The starting design was an 84-residue minibinder whose two helices, joined by a long loop, lay against a putative Ig domain-containing protein from Pseudomonadota. All structures and binding changes described here are computational predictions, and none was observed in an experiment.

Target sequence: MTVTTGNEAPVVSGTIAAQSIAQGGSLNVTIPTGTFTDPDGDTLTLSATLADGTALPAWLSFNPATGTFSGTPANGDVGNLTIKITATDGSNASVSTTFGLTVTNVNDAPVVSGTIAAQSIAQGGSLNVTIPAGTFTDPDGDTLTLSATLADGSPLPSWITFNAATGTFSGTPANGDVGSLTIKITATDGSNASVSTTFGLT

Starting binder: DRRLRRIEQLIEQIREEMEMFEGMMEMLMEMAEAFLAQLQGRPIPGNGQRYSKRQIRNQYRYVRIQANYIRELFEELFEEIAQL

The predicted pose of the binder on its target:
């Protein structure tokens, strides 16, 4: 049997190192010169996809002329993915190689979006204040866990109860509890990032 | 012996892609374990990273893509073997 000679396919001649980038960072990586070679000396056209041929995620651009990947991944782009680069010659013969790309998580902290008015308790009165809805917001839409301390981080006085589920402070001071306090409320998201705000109690 | 070289190349490529797949699965498992610990109020294992449902879904998509690619490579390998 005679093998019919045709155009030789390009070959993978180099390795593309795994890449890692944090979300919000700027990727700029050029595949090494000589990653692909052509036995016939033909000019190669480069293209890039995910491993199964689907399009790259929108944050990631590939410049075929320079072999350069670039972009800035967002929080939703966190993950470990495989990038496939394909070299195609003028006869549509092709070869592919892959490399791993990891986008690591950088947590987006919750933000303070409202204020808590200073509170005054009249003689003989009781504290009853609920943190306004929307005081804390999370850019990722995560559920926030609330906690409360004094401004310096120490526990609330025993006469003050904080209900984290409702965001409600309550209690009745005794005669010896008169004075000014600064209360700190901390919102923590599911990624353990947090933000705090304060209000005064007199 | 072009066909035998192709078979050898496919075997080497499948090994490399399976190693990458293992890393992707490890990351997905870390995400799932962290998410479960958060729901249960337990300390987050490992490095303490938390992950959102969106991030877990995205990683699962990448895992599925890689699995499909490995399946395609095996199909190509077995087709080459069938031609021997």
């Amino acid at each position: 049997m005679t093998v019919t000679t045709g155009n030789e396919a390009p070959v993978v001649s180099g390795t593309i190192a795994a890449q890692s980038i944090a979300q919000g960072g700027s990727l700029n990586v050029t595949i090494p010169t000589g990653t692909f070679t052509d036995p016939d000396g033909d000019t190669l056209t480069l293209s890039a996809t995910l491993a199964d041929g689907t399009a790259l995620p929108a944050w990631l651009s590939f410049n075929p002329a320079t072999g350069t990947f670039s972009g800035t991944p967002a929080n939703g782009d966190v993950g470990n993915l495989t990038i496939k680069i394909t070299a195609t010659d003028g006869s549509n013969a092709s070869v592919s190689t892959t490399f791993g790309l990891t986008v690591t998580n950088v947590n987006d902290a919750p933000v303070v979006s409202g204020t808590i008015a200073a509170q005054s308790i009249a003689q003989g009165g009781s504290l009853n204040v609920t943190i306004p809805a929307g005081t804390f917001t999370d850019p990722d839409g995560d559920t926030l866990t609330l906690s409360a301390t004094l401004a310096d981080g120490s526990p609330l006085p025993s006469w003050i109860t904080f209900n984290a589920a409702t965001g409600t402070f309550s209690g009745t001071p005794a005669n010896g509890d008169v004075g000014s306090l600064t209360i700190k409320i901390t919102a923590t998201d599911g990624s353990n990032a947090s933000v705090s705000t304060t209000f005064g109690l007199t | 012996d072009r066909r035998l070289r192709r078979i050898e190349q496919l075997i080497e490529q499948i090994r490399e892609e399976m190693e990458m797949f293992e890393g992707m699965m490890e990351m997905l498992m870390e995400m799932a374990e962290a998410f479960l610990a958060q729901l249960q109020g337990r300390p987050i294992p490992g490095n303490g990273q938390r992950y959102s449902k969106r991030q877990i879904r995205n990683q699962y998509r990448y895992v599925r893509i890689q699995a499909n690619y490995i399946r395609e490579l095996f199909e190509e390998l077995f087709e080459e073997i069938a031609q021997l």

The binder's first helix laid Glu17, Met20, Met24 and Met27 across the target strands bearing Gly79 to Thr82, Thr98 and Phe99. Its loop met target Asn105, and its second helix ran from target Asn75 along the Gly79 strand to Ala51 and Lys84. A script chose swaps in the binder, and each mutant was compared with the baseline, the best design up to that point.

## Mutant 1: Asn58→Tyr + Tyr69→Phe

Both swaps lay in the second helix. Asn58 had hydrogen-bonded to the backbone of target Gly76 and Val78, while Tyr69 rested against target Ala51, Lys84 and Thr98.

This form of the binder was predicted to grip the target far less tightly and was dropped. It could not be placed reliably, so its contacts are unknown. A bulky ring may have fitted poorly where a small amide had met the backbone, though the lost hydroxyl at 69 could also have mattered.

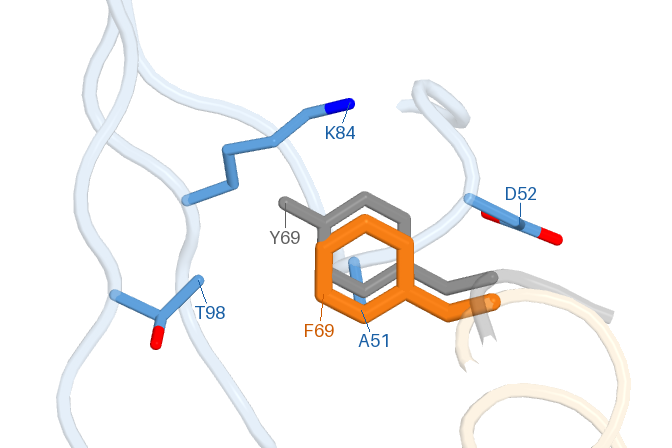
Tyr69→Phe near target Ala51, Asp52, Lys84 and Thr98, with the old side chain gray, the new one orange and target residues blue. Throughout, dashed lines are the polar contacts of just the one model drawn; only those that persist from model to model count as bonds in the text.

## Mutant 2: Gln38→Arg + Gln66→Glu

Gln38, in the first helix, had touched target Gly190. Gln66, in the second, had leaned on target Thr82 and hydrogen-bonded to it.

With this pair, the binder ended up binding better in the model, and the mutant became the baseline. Glu66 kept both interactions with Thr82, a carboxylate being a good partner for a hydroxyl, while Arg38 found no consistent partner. The contacts did not explain the gain.

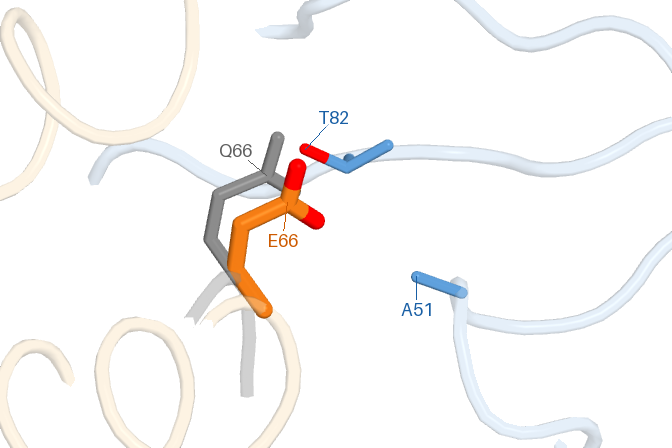
Gln66→Glu beside target Ala51 and Thr82.

## Mutant 3: Gln59→Met + Tyr62→Val

These second-helix residues had both covered target Gly79 and Asn80. Gln59 also hydrogen-bonded to the Asn80 backbone, and Tyr62 reached target Leu81.

With both swaps present, the predicted hold loosened sharply, and the baseline stood. No dependable complex emerged. Methionine cannot reproduce the amide's hydrogen bond and valine covers much less strand than tyrosine, so either could have been responsible.

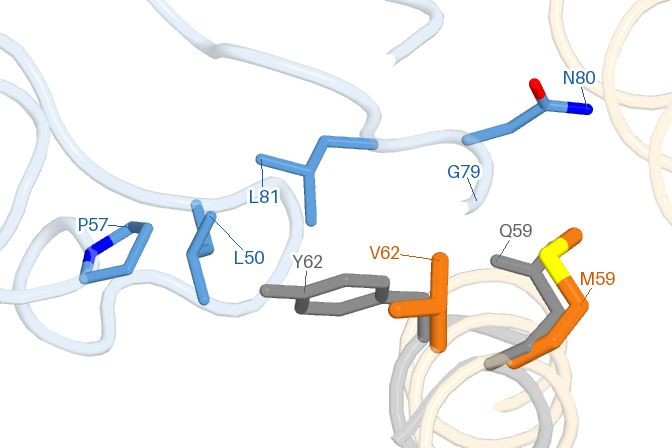
Gln59→Met + Tyr62→Val near target Gly79, Asn80 and Leu81.

## Mutant 4: Met27→Phe + Ile44→Thr

Met27, in the first helix, had lain over target Gly79 and Asn80. Ile44, in the loop, had no lasting contact with the target.

Predicted binding moved in neither direction to speak of, and the swaps were not kept. Phe27 sat on target Val78 and Gly79, apparently trading one patch for a comparable one, and Thr44 stayed off the interface.

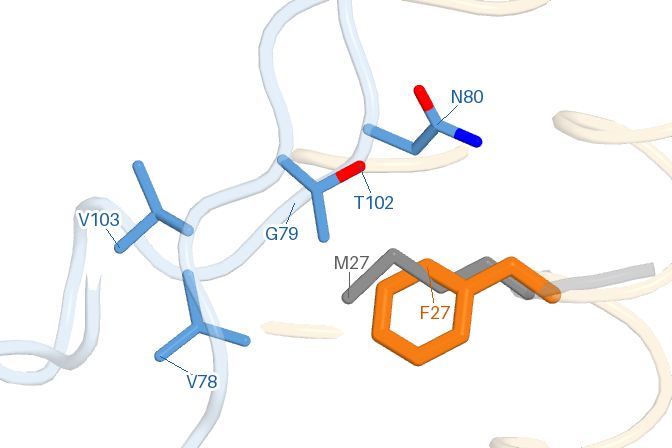
Met27→Phe beside target Val78, Gly79 and Asn80.

## Mutant 5: Met31→Tyr + Tyr62→Val

Met31, in the first helix, had only grazed target Val78 and Gly79, whereas Tyr62 covered target Gly79 through Leu81.

The computed effect was strongly unfavorable, and the mutant was discarded. Its placement was too uncertain to read contacts from. Val62 had now appeared in two such mutants, suggesting that the strand needed the broad aromatic ring, although that swap was never tested alone.

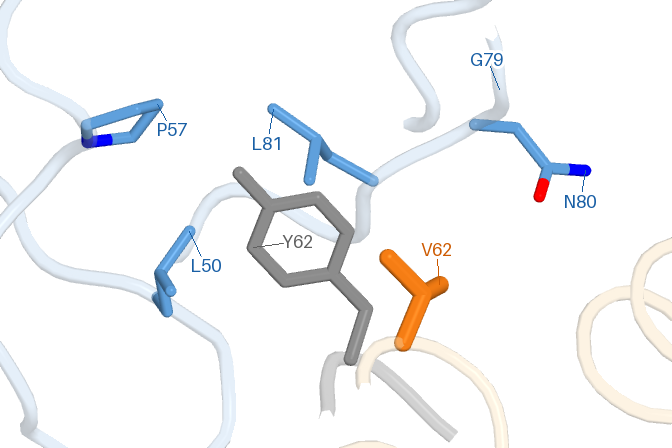
Tyr62→Val near target Gly79, Asn80 and Leu81.

## Mutant 6: Gln9→Glu + Met24→Gln

In the first helix, Gln9 had been clear of the target, and Met24 had spanned target Asn80, Leu81 and Thr82.

This version was predicted to grip more tightly and became the baseline. Gln24 stayed against Asn80 and added a hydrogen bond to Thr82, while binder Met20 gained contact with target Thr98. An amide plausibly suited this polar stretch better than methionine, though Glu9, still away from the interface, may have contributed indirectly.

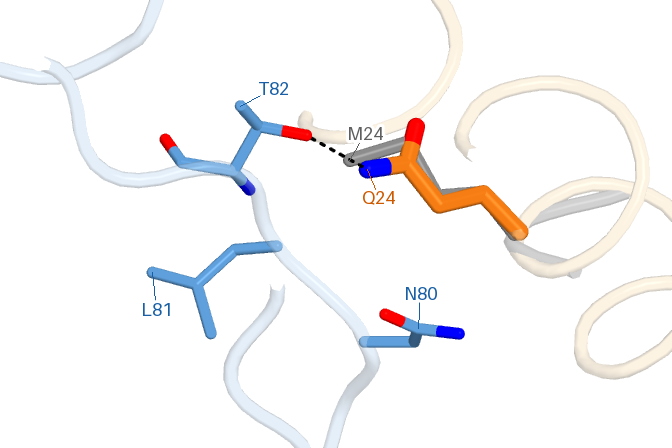
Met24→Gln beside target Asn80, Leu81 and Thr82.

## Mutant 7: Gly23→Lys + Gln55→Arg

Gly23, in the first helix, had just brushed target Asn80. Gln55, in the second, had hydrogen-bonded to target Asn75 and Asn105 and rested on Val78.

The binder came out binding far worse in the prediction, so the baseline remained. Lys23 was still marginal. Arg55 retained the old partners and added a hydrogen bond to target Gln23 and a salt bridge to Asp140. However, binder Asn58 lost its bond to the target Val78 backbone, and binder Tyr62 left Gly79. The longer side chain may have won its new contacts by unseating the helix.

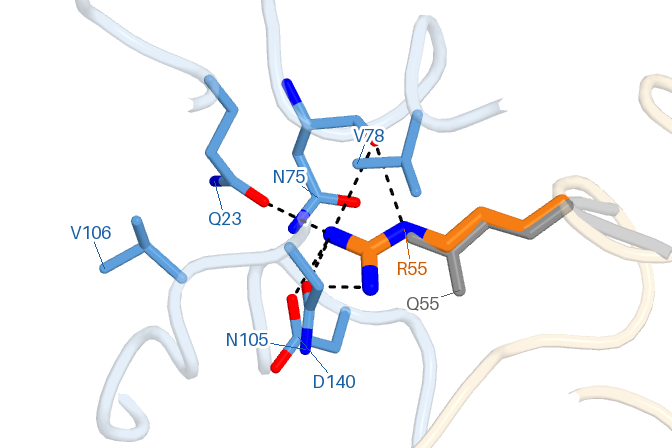
Gln55→Arg among target Gln23, Asn75, Val78, Asn105 and Asp140.

## Mutant 8: Met27→Phe + Arg54→Lys

Met27 still lay across target Gly79 and Asn80, and Arg54, in the second helix, had only skimmed target Gly76.

With these swaps, the modelled hold stayed about the same, and the baseline was unchanged. Phe27 again settled on target Val78 and Gly79, and Lys54 remained peripheral. Binder Asn68 and Tyr69 picked up contacts with target Asp52, to no evident benefit.

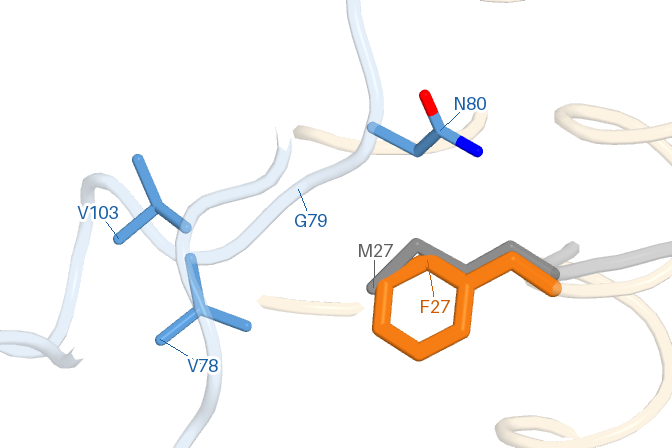
Met27→Phe near target Val78, Gly79, Asn80 and Val103.

## Mutant 9: Gln24→Asp + Met31→Gly + Glu66→Ala

Gln24 and Glu66 had hydrogen-bonded to target Thr82 from opposite helices, with Gln24 also touching Asn80. Met31 had made glancing contact with target Val78.

Predicted binding went steeply downward, and the mutant was set aside. Asp24 scarcely reached the strand, Gly31 and Ala66 made no stable contact, and binder Met20 slipped off target Thr82 and Thr98. Stripping Thr82 of its partners was a likely cause, and glycine may also have weakened the first helix.

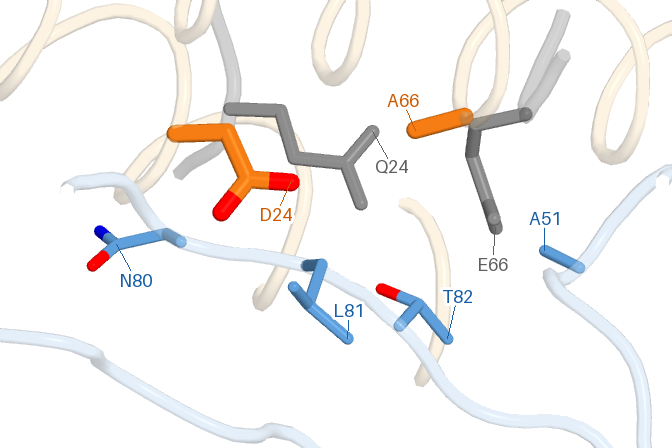
Gln24→Asp + Glu66→Ala around target Ala51, Asn80 and Thr82.

## Mutant 10: Gln24→Met + Arg38→Gln + Gln59→Asn

Gln24 had bonded to target Thr82, and Gln59 to the target Asn80 backbone. Arg38 by now formed a salt bridge with target Asp142.

The predicted effect was heavily unfavorable, and none of the swaps was retained. Reverting to Met24 and Gln38 removed the Thr82 bond and the salt bridge. Asn59 bonded to the backbone of target Val78 and Asn80, but binder Asn58 lost its Val78 bond and Tyr62 lost target Gly79. The shorter amide may have pulled the helix out of position, though the reversions could share the blame.

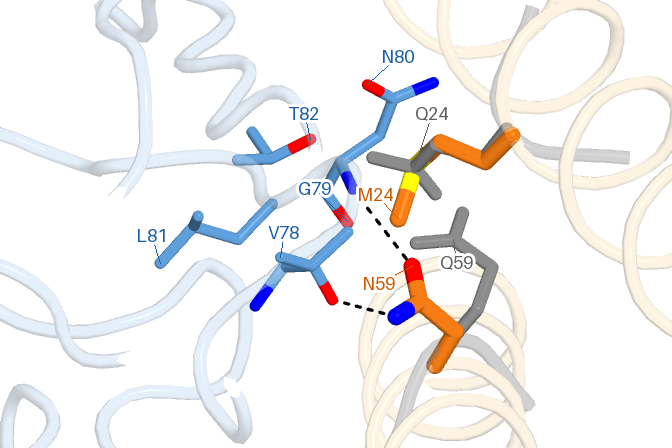
Gln24→Met + Gln59→Asn along target Val78 to Thr82.

## Mutant 11: Met27→Phe + Gln59→Val

Met27 and Gln59 had shared target Gly79 and Asn80, with Gln59 supplying a hydrogen bond to the backbone.

This form was computed to grip much less tightly and was rejected. Phe27 kept only target Val78, Val59 hardly met the strand, and binder Glu17 and Met20 lost their packing against target Thr98. Since Phe27 had been tolerated twice, Val59 was the likelier cause: it is short, cannot hydrogen-bond through its side chain and suits helices poorly.

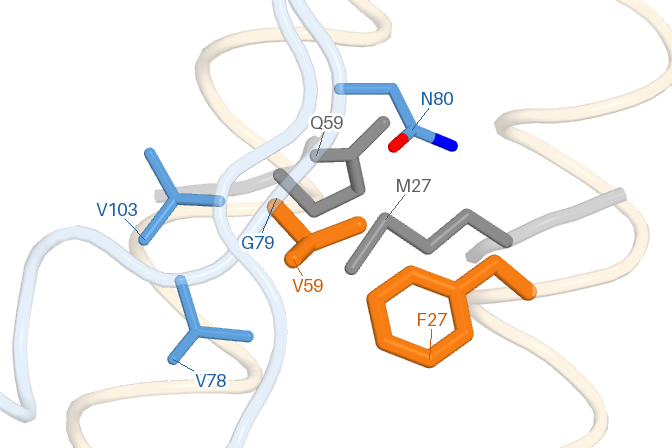
Met27→Phe + Gln59→Val beside target Val78, Gly79 and Asn80.

## Mutant 12: Glu17→Gln + Ser52→Arg + Glu72→Leu

Glu17, in the first helix, had touched and hydrogen-bonded to target Thr98. Ser52 in the loop and Glu72 in the second helix had only grazed target Asp140 and Asp52, respectively.

The binder ended up with better predicted binding, and this became the baseline. Gln17 kept the hydrogen bond and Leu72 stayed marginal. Arg52 bonded to target Asn75 and the Pro139 backbone, while binder Arg38, Gly48 and Arg50 gained contacts with target Asp140 or Asn107. Arg52 probably helped anchor the loop, but all three swaps also made the binder more positive, which may have suited this acidic target.

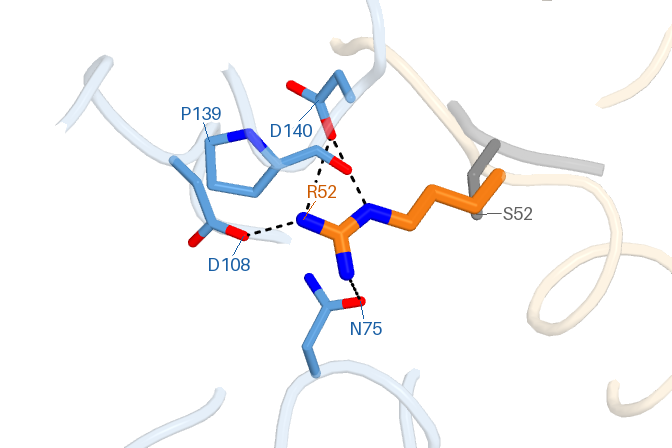
Ser52→Arg near target Asn75, Pro139 and Asp140.

## Mutant 13: Met20→Ser + Gln24→Ser

In the first helix, Met20 had covered target Thr82, Thr98 and Phe99, and Gln24 had touched Asn80 and bonded to Thr82.

With the two serines in place, the predicted hold loosened, and the baseline stood. Ser20 only brushed target Thr82, and Ser24 only Asn80. Serine was presumably too short either to cover the sheet or to deliver the hydrogen bond.

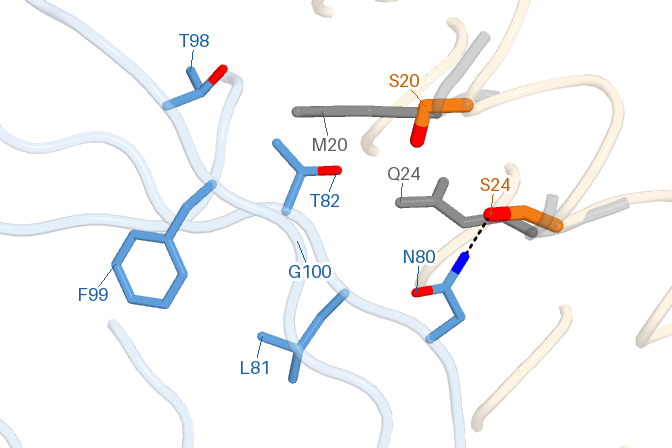
Met20→Ser + Gln24→Ser over target Asn80, Thr82, Thr98 and Phe99.

## Mutant 14: Gly48→Asp + Arg61→Trp

Gly48, in the loop, had bonded to target Asn107 through its backbone. Arg61, in the second helix, had lightly touched target Leu50 and Thr54.

Computed binding showed no clear trend, and the swaps were not adopted. Asp48 preserved the bond, which needed no particular side chain. Trp61 settled against Leu50 and Thr54, a gain perhaps offset by binder Gln49 losing its packing against target Asn105.

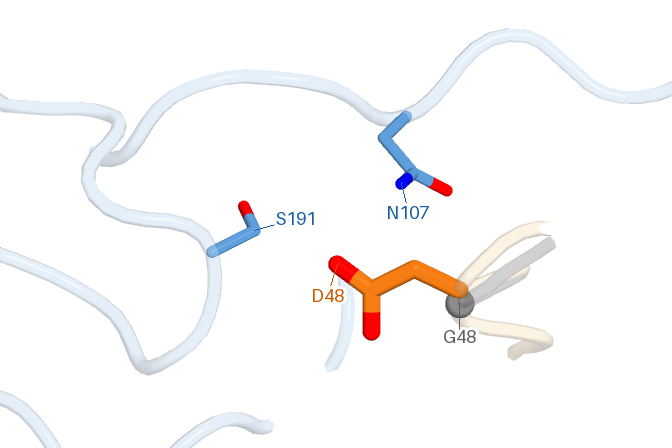
Gly48→Asp near target Asn107 and Ser191.

## Mutant 15: Gly48→Glu + Arg52→Tyr

In the loop, Gly48 had made its backbone bond to target Asn107, and Arg52 had engaged target Asn75 and Pro139.

The predicted effect was strongly unfavorable, and the baseline was kept. The binder shifted, neither new residue held onto the target, and binder Arg38 and Gln49 lost their bonds to target Asp140 and Asn105. Because an acid had been tolerated at 48, losing Arg52 was the more plausible cause, although Glu48 could not be cleared.

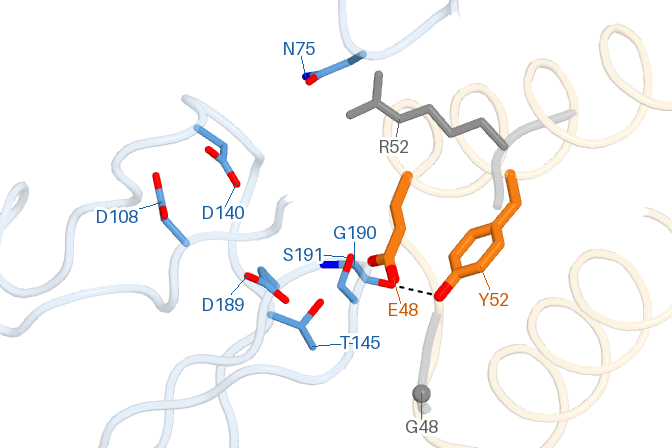
Gly48→Glu + Arg52→Tyr near target Asn75, Asp108, Asp140 and Asp189.

## The final design

The best design was mutant 12, which carried Gln9→Glu + Glu17→Gln + Met24→Gln + Gln38→Arg + Ser52→Arg + Gln66→Glu + Glu72→Leu. It had a confidently modelled interface and was predicted to bind far better than the start.

Final binder: DRRLRRIEELIEQIREQMEMFEGQMEMLMEMAEAFLARLQGRPIPGNGQRYRKRQIRNQYRYVRIEANYIRLLFEELFEEIAQL

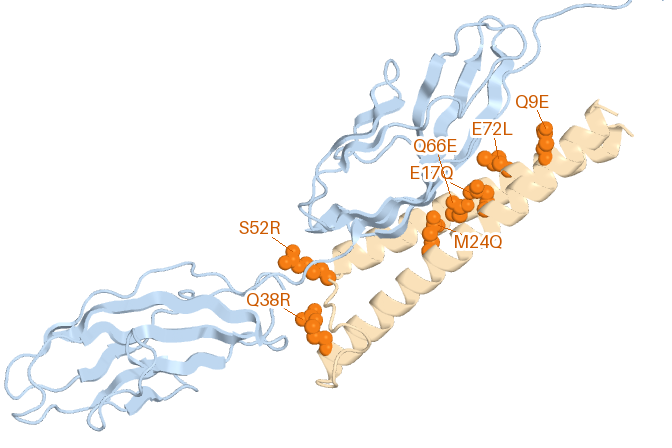
The whole final complex, with the target pale blue, the binder pale orange and side chains that differ from the start as orange spheres.

Although no swap was tested alone, the predictions favored polar side chains of the right reach along the target's Asn75 to Thr82 stretch. Binder Gln55, Asn58 and Gln59 bonded to its backbone, while Gln24 and Glu66 bonded to Thr82. Bulk was favored at binder Tyr62, over target Gly79 and Leu81, and at Met20, over Thr82, Thr98 and Phe99. Position 27 accepted methionine or phenylalanine.

Around the target's acidic loops, the predictions favored arginine. Binder Arg38 and Arg50 paired with target Asp142, Arg50 also reached Asp140 and Asp189, and Arg52 linked Asn75 to Pro139. They argued against shortening binder residues 20, 24, 62 or 66, replacing Gln59 or Arg52, or putting larger side chains at 55 or 58, since extra contacts were not enough when neighboring ones on the central strand were lost.